Scientist: A binder at this site faces a mostly helical surface where greasy side chains lie among acids and lysines. How does it cover the nonpolar parts without stranding a charge away from water? The target is a sulfurtransferase TusA family protein from Pseudomonadota, and the binder is a nanobody, numbered sequentially rather than by an antibody scheme.

The target sequence is: MPEEKIVDARDTFCPGPLMELISFMKRAEIGDQLELLSTDEGSANDVPEWISKVGHELVSNEKIDDVWHIKVRKAK

The starting nanobody is: QVQLVESGGGLVQVGGSLRLSCVVSGSVDDLDFVGWYRQAPGKRREMVADILSSGSTYYAGSVKGRFTISRDNAKKTSYLQMNNVKPEDTGVYYCRLIDDDIYWGQGTQVTVSS

Predicted starting complex, target first:
């Protein structure tokens, strides 16, 4: 079954949130969903760019109460 | 696979300049996520300069205005130009590339002497 996990990177600065997401992605299985939480504005651009570069799936990218919630799914 | 090799480190006088190079080999098309970090004796590794996918550059406050990060995609090489160096700039300098994974070089020693 695909799993969903939260990657809480709210206390880190660029490129810390992206690097944390990559670490979790390495341990994830294809089809798993990860939700990155970031207070770093750069994450909103850098994460989607990395996801597109590698070929994963960007599920959603929303800012809620000054926190970016970026959901991605491992595709490969 | 992807490998990073730093060079250009050495001894430099306070107020002097030094240029570090990081050559990337392997299956990499571009250096969209390349950065430089350093680690001084007894301290944690810290970000010095970074180039992100947007082309935006970031610098640690302690080096802003003195160091410049750049890249040459044709040569798959990133440079860190270090000007007006200070004793606190002493440390091992590492380049970092984000591609499918996070890749680090072996580091090059920079020693600032008075």
């Amino acid at each position: 079954m695909p799993e969903e996990k939260i990657v809480d990177a709210r206390d880190t600065f660029c490129p810390g949130p992206l690097m944390e997401l990559i670490s979790f992605m390495k341990r994830a299985e294809i089809g798993d969903q990860l939700e990155l939480l970031s207070t770093d504005e750069g994450s909103a651009n850098d994460v989607p760019e990395w996801i597109s570069k590698v070929g994963h799936e960007l599920v959603s990218n929303e800012k809620i109460d000054d926190v970016w919630h970026i959901k991605v799914r491992k595709a490969k | 696979q992807v490998q990073l090799v730093e060079s250009g480190g050495g001894l430099v006088q306070v107020g002097g300049s030094l240029r570090l190079s990081c050559v990337v080999s392997g299956s990499v098309d571009d250096l969209d996520f390349v950065g430089w970090y350093r680690q001084a004796p007894g301290k944690r590794r810290e970000m010095v300069a970074d180039i992100l996918s947007s082309g935006s550059t970031y610098y640690a406050g302690s080096v802003k205005g003195r160091f410049t990060i750049s890249r040459d995609n044709a040569k798959k090489t990133s440079y860190l130009q270090m000007n007006n160096v200070k004793p606190e700039d002493t440390g091992v300098y590492y380049c970092r590339l984000i591609d499918d994974d996070i890749y680090w070089g072996q580091g090059t020693q920079v020693t600032v002497s008075s």

Colleague: Every structure and outcome here is computed, and none comes from a binding measurement. Each step makes substitutions in the parent, the best binder so far, and is compared with it.

Scientist: What does V28I/D30S/S53G do?

Colleague: Predicted affinity is about level, so the parent stays. In CDR1, neither residue at 28 holds a target contact, and S30 reduces a salt bridge with target K53 to a hydrogen bond. In CDR2, G53 gains a backbone hydrogen bond to target D46, which may compensate.

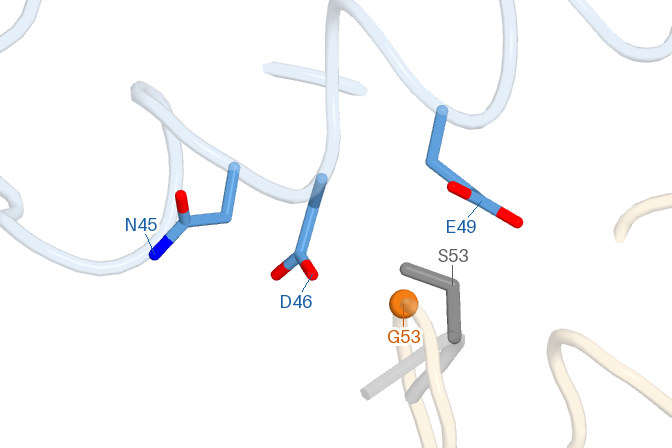
S53G near target N45, D46 and E49, with the old side chain gray, the new one orange and target residues blue. Each close-up shows one of several predicted models, with close polar atoms joined by dashes; the text counts only contacts that most of the models share.

Scientist: And S56R/D101W?

Colleague: Predicted affinity rises, and this becomes the parent. S56 in CDR2 has no lasting contact, whereas R56 forms a salt bridge with target D46. In CDR3, W101 gives up a salt bridge with target K26 but lies across target I22, M25 and K26, whose nonpolar carbons plausibly suit a broad ring. Either substitution, or both, could be responsible.

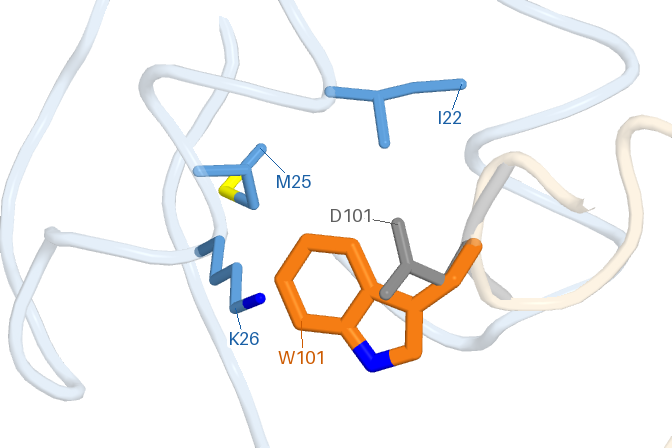
D101W with target I22, M25 and K26.

Scientist: How does D30T/F33Y/I102L compare with that parent?

Colleague: It is a predicted loss. F33 in CDR1 rests against target L18, D46, E49 and W50. Tyrosine hydrogen-bonds to the two acids but loses W50, possibly a poor exchange. T30 drops a marginal contact with target K53, while L102 in CDR3 still meets target M19 and I22.

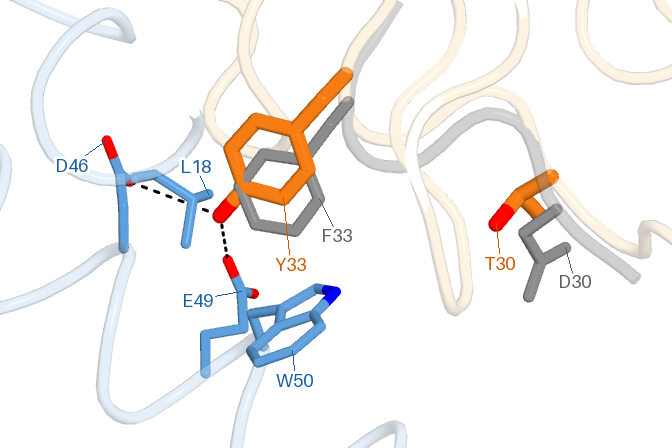
F33Y and D30T, shown with target L18, D46, E49 and W50.

Scientist: What about D32T/Y58F/D100G?

Colleague: Predicted affinity falls sharply. Threonine at 32 in CDR1 removes a repulsion with target E49, but also a salt bridge with target K53. That bridge may matter more, even though binder D30 picks one up. F58 in CDR2 keeps target C14, and position 100 in CDR3 remains peripheral.

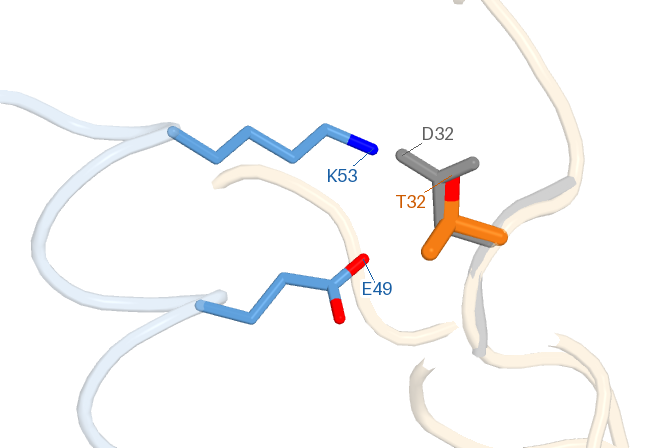
D32T beside target E49 and K53.

Scientist: What happens with F33Y/D99F?

Colleague: Predicted affinity falls. Y33 bonds to target E49 but leaves target L18 and W50. In CDR3, F99 retains the backbone hydrogen bond to target W50 and replaces a salt bridge to target K53 with packing. Either trade could be costly.

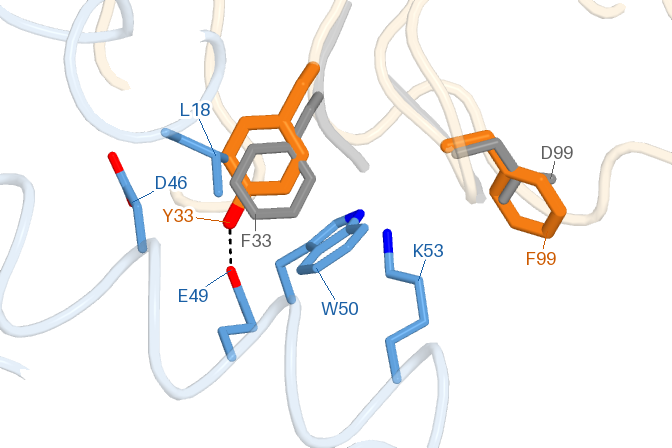
F33Y and D99F with target L18, E49, W50 and K53.

Scientist: Where does R56Q/I102L land?

Colleague: It brings a large predicted loss. Neutral glutamine loses the salt bridge with target D46, and binder S53 loses its contacts with that acid too. Leucine at 102 touches the same target residues as isoleucine, M19 and I22, so I suspect the missing arginine, though this step does not isolate it.

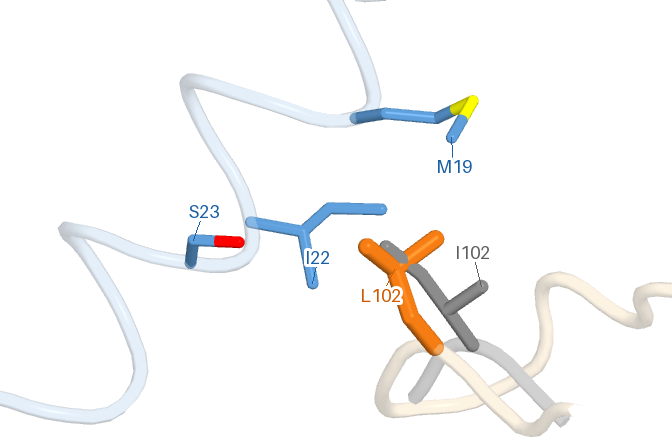
I102L near target M19, I22 and S23.

Scientist: And F33Y/D100W?

Colleague: The pair gives a predicted loss. W100 settles against target V54, which aspartate only grazes, but Y33 again gains a hydrogen bond to target E49 while losing target W50. Contact between those aromatic rings may be worth more than the added bond.

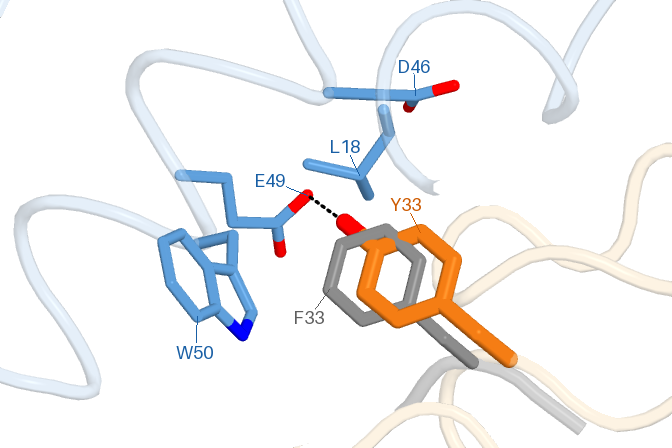
F33Y among target L18, D46, E49 and W50.

Scientist: What comes of R96Y/I98V in CDR3?

Colleague: Predicted affinity falls a long way. R96 lies against target M19, while tyrosine finds no consistent partner. Valine, a carbon shorter than isoleucine, only brushes target I22. Both changes seem to loosen the cover over this greasy helix, despite new contacts from binder Y37 and M47 to target P15 and C14.

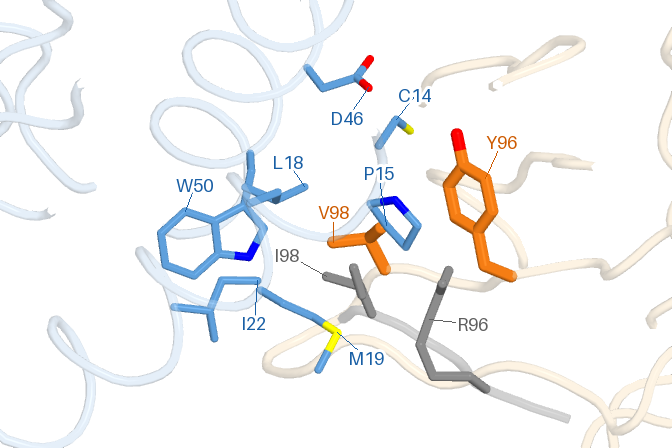
I98V and R96Y with target L18, M19, I22 and W50.

Scientist: How does L52N/R56M/I102V fare?

Colleague: There is a predicted loss. In CDR2, N52 swaps leucine's packing against target C14 and P15 for a hydrogen bond to target D46, and M56 loses the salt bridge to that acid. V102 keeps target M19 and I22, so the CDR2 substitutions look the likelier cause.

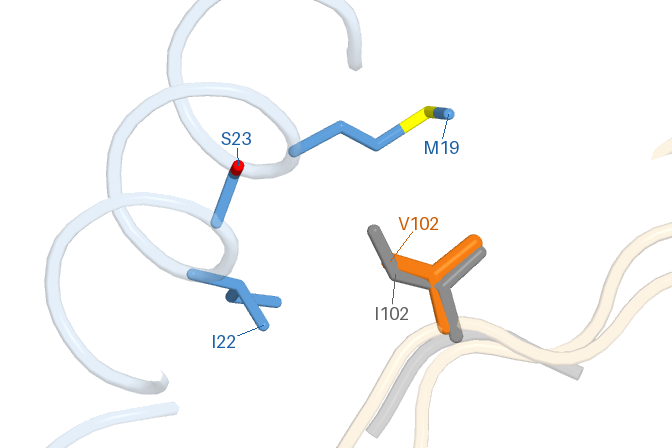
I102V beside target M19, I22 and S23.

Scientist: Take L52Y/Y58L/R96M. What is the result?

Colleague: A large predicted loss. Y52 and L58 both still reach target C14, but Y52 loses target P15. M96 gives up target M19, as tyrosine does, which suggests that hydrophobicity alone cannot replace arginine's fit. Binder S53 also loses its hydrogen bonds to target D46, so the cause may be spread out.

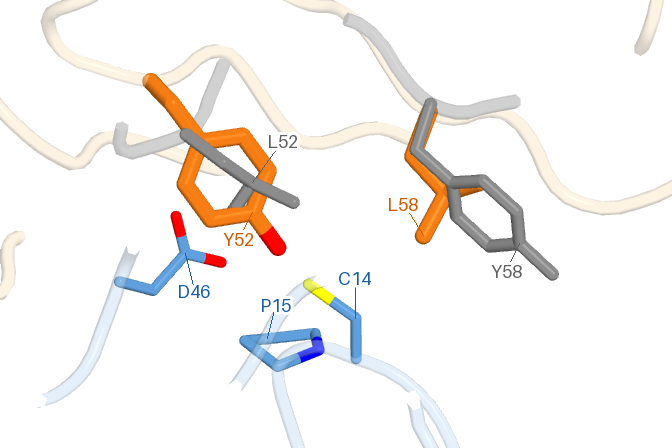
L52Y and Y58L with target C14, P15 and D46.

Scientist: What about F33Y/L52F/S54G?

Colleague: Predicted affinity falls. Y33 retains only target L18, and G54 in CDR2 loses a backbone hydrogen bond to target E49. F52 keeps target C14 and P15 and adds D46, without rescuing the design. Every variant with Y33 loses contact with target W50, although none tests that substitution alone.

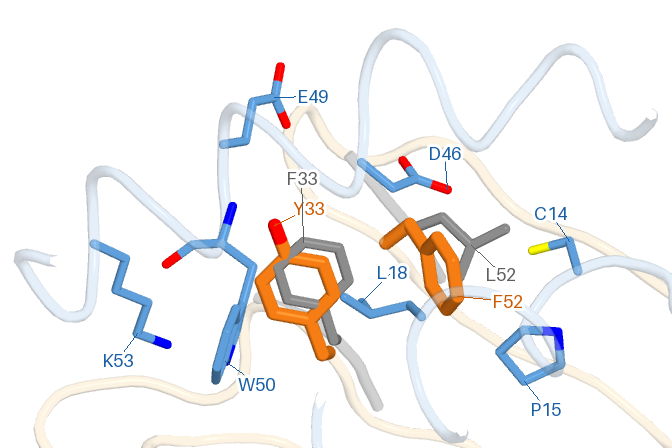
F33Y and L52F with target C14, P15, L18, D46 and W50.

Scientist: What does D100E do by itself?

Colleague: It yields a predicted gain and is carried forward. Glutamate keeps the charge and adds a methylene, yet like aspartate it only skims target I22, W50 and V54. Binder I98 gains contact with target L18, so the loop may sit better, but the contacts at 100 do not explain the result.

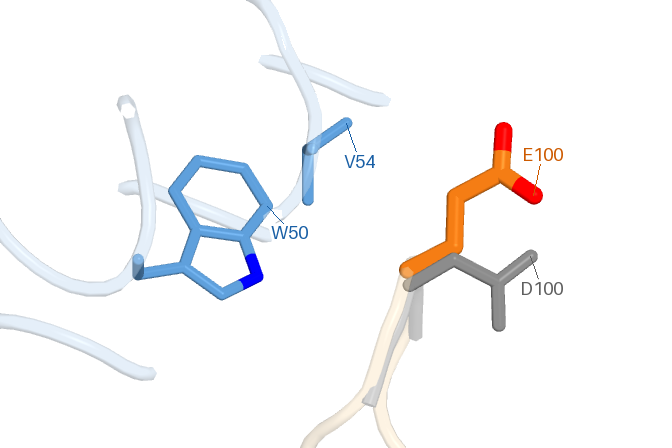
D100E near target W50 and V54.

Scientist: And L52A on that parent?

Colleague: Predicted affinity falls steeply. Leucine sits against target C14, whereas alanine loses it and makes only a glancing contact with target D46. This single substitution shows that position 52 matters, probably because a methyl group is too short to reach the target's loop.

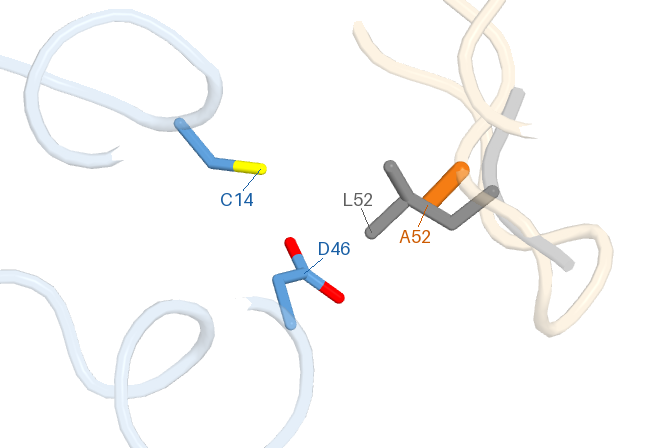
L52A with target C14 and D46.

Scientist: How does D30S/D32L/D50F turn out?

Colleague: The predicted loss is large. L32 touches target K53 but cannot pair with its charge, and S30 loses a faint contact there. Binder F50, in CDR2, meets target P15 as the aspartate does. Binder I98 loses target I22 and binder W101 loses target M25, so added bulk may also disturb the fit.

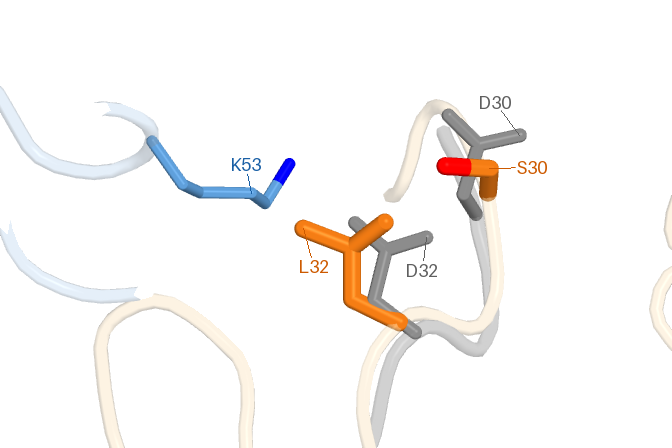
D32L and D30S beside target K53.

Scientist: What follows from D32M/R56K/D99E?

Colleague: A predicted loss. M32 forfeits the salt bridge with target K53, although binder D30 gains one, and E99 preserves the aspartate's interactions. K56 is still positive but fails to hold target D46, hinting that arginine's reach and forked tip matter as well as its charge.

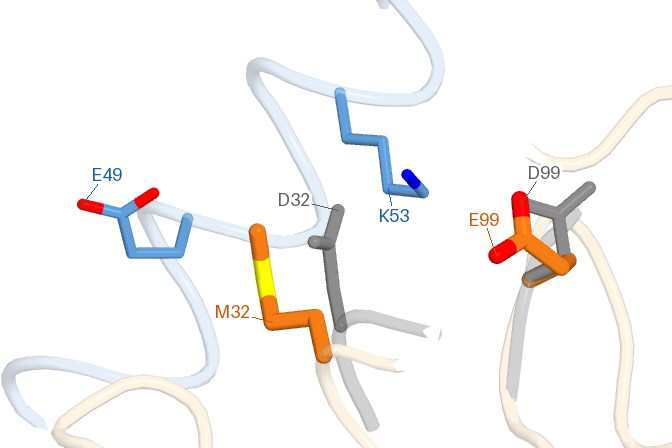
D99E and D32M with target E49 and K53.

Scientist: And D30S/S53G/Y58E?

Colleague: Predicted affinity rises, making this the parent. G53 gains a backbone hydrogen bond to target D46, and binder S54 adds a hydrogen bond to target E49, perhaps because glycine lets the loop settle closer. E58 touches target C14 as tyrosine does, and position 30 stays marginal. D30S and S53G also appear in the neutral first step, with another parent and another companion, so no one substitution can take the credit.

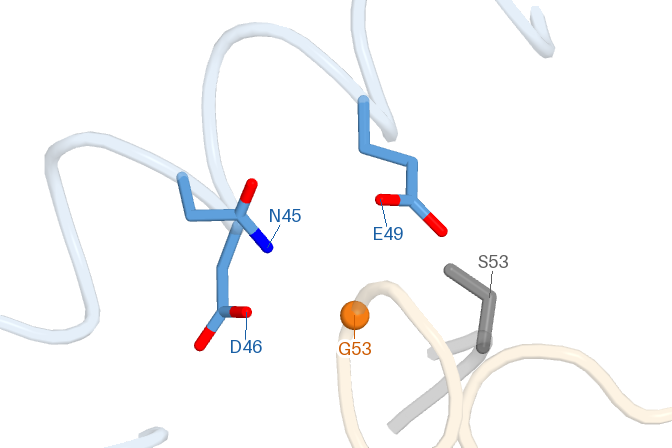
S53G alongside target N45, D46 and E49.

Scientist: What does D32N/F33K/G53Q do?

Colleague: Predicted affinity falls heavily, and the binder cannot be placed reliably, so its new contacts are unknown. In the parent, D32 pairs with target K53, F33 nestles against target L18 and W50, and G53 bonds to target D46. Removing an acid, putting a charge in the ring's place and enlarging the glycine could each disrupt that arrangement.

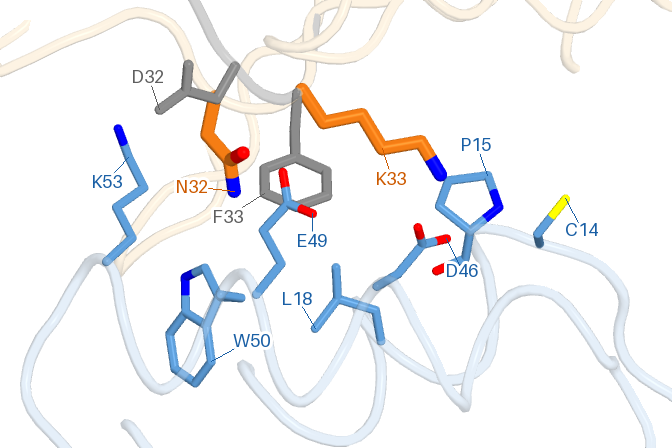
F33K and D32N, with the variant laid onto the parent's pose, near target L18, D46, E49, W50 and K53.

Scientist: And D99W?

Colleague: That is a predicted loss. The backbone hydrogen bond to target W50 survives, but the ring merely leans on target K53 where aspartate forms a salt bridge. Phenylalanine makes the same trade, and this isolated substitution suggests that the lysine is better served by an acid.

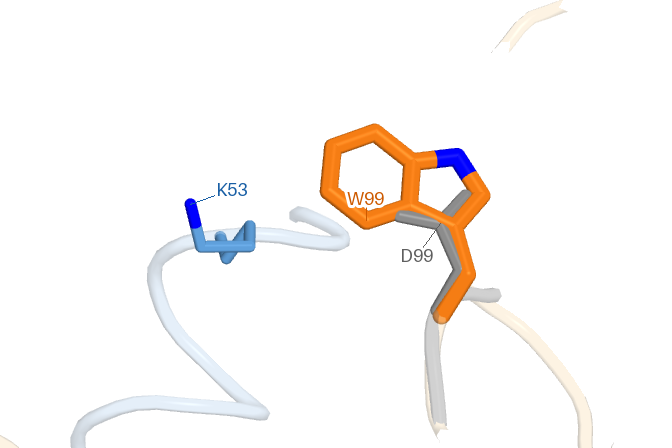
D99W beside target K53.

Scientist: Which design is best overall?

Colleague: The one carrying D30S/S53G/S56R/Y58E/D100E/D101W. It shows a large predicted gain over the start, and its interface is modelled with confidence.

Its sequence is: QVQLVESGGGLVQVGGSLRLSCVVSGSVDSLDFVGWYRQAPGKRREMVADILGSGRTEYAGSVKGRFTISRDNAKKTSYLQMNNVKPEDTGVYYCRLIDEWIYWGQGTQVTVSS

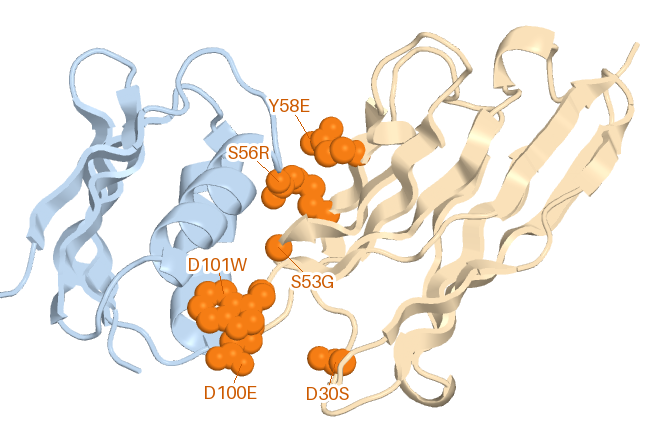
The whole final complex, with the target pale blue, the binder pale orange and the side chains that differ from the start as orange spheres.

Scientist: So what does this target want from a binder?

Colleague: The predictions favor close nonpolar packing with matched charges around it. Binder F33 covers target L18 and W50, while R96, I98, W101 and I102 of CDR3 spread over the target helix from L18 to K26. The target's C14 and P15 loop calls for a substantial hydrophobic side chain at binder 52, such as leucine, with binder D50 and E58 alongside.

For the polar part, they favor acids at binder 32 and 99 facing target K53, arginine at binder 56 facing target D46, and small residues, G53 and S54, that hydrogen-bond to target D46 and E49. Glutamate is preferred to aspartate at binder 100, for unclear reasons.

The clearest things to avoid are cutting binder L52 down to alanine and replacing binder D99 with tryptophan, since each is tested alone. Combined substitutions also argue against tyrosine at 33, neutral residues at 32, and replacing the arginine at 56 or 96. An extra hydrogen bond or a bigger side chain is no guarantee of a predicted gain when it displaces a contact that already fits.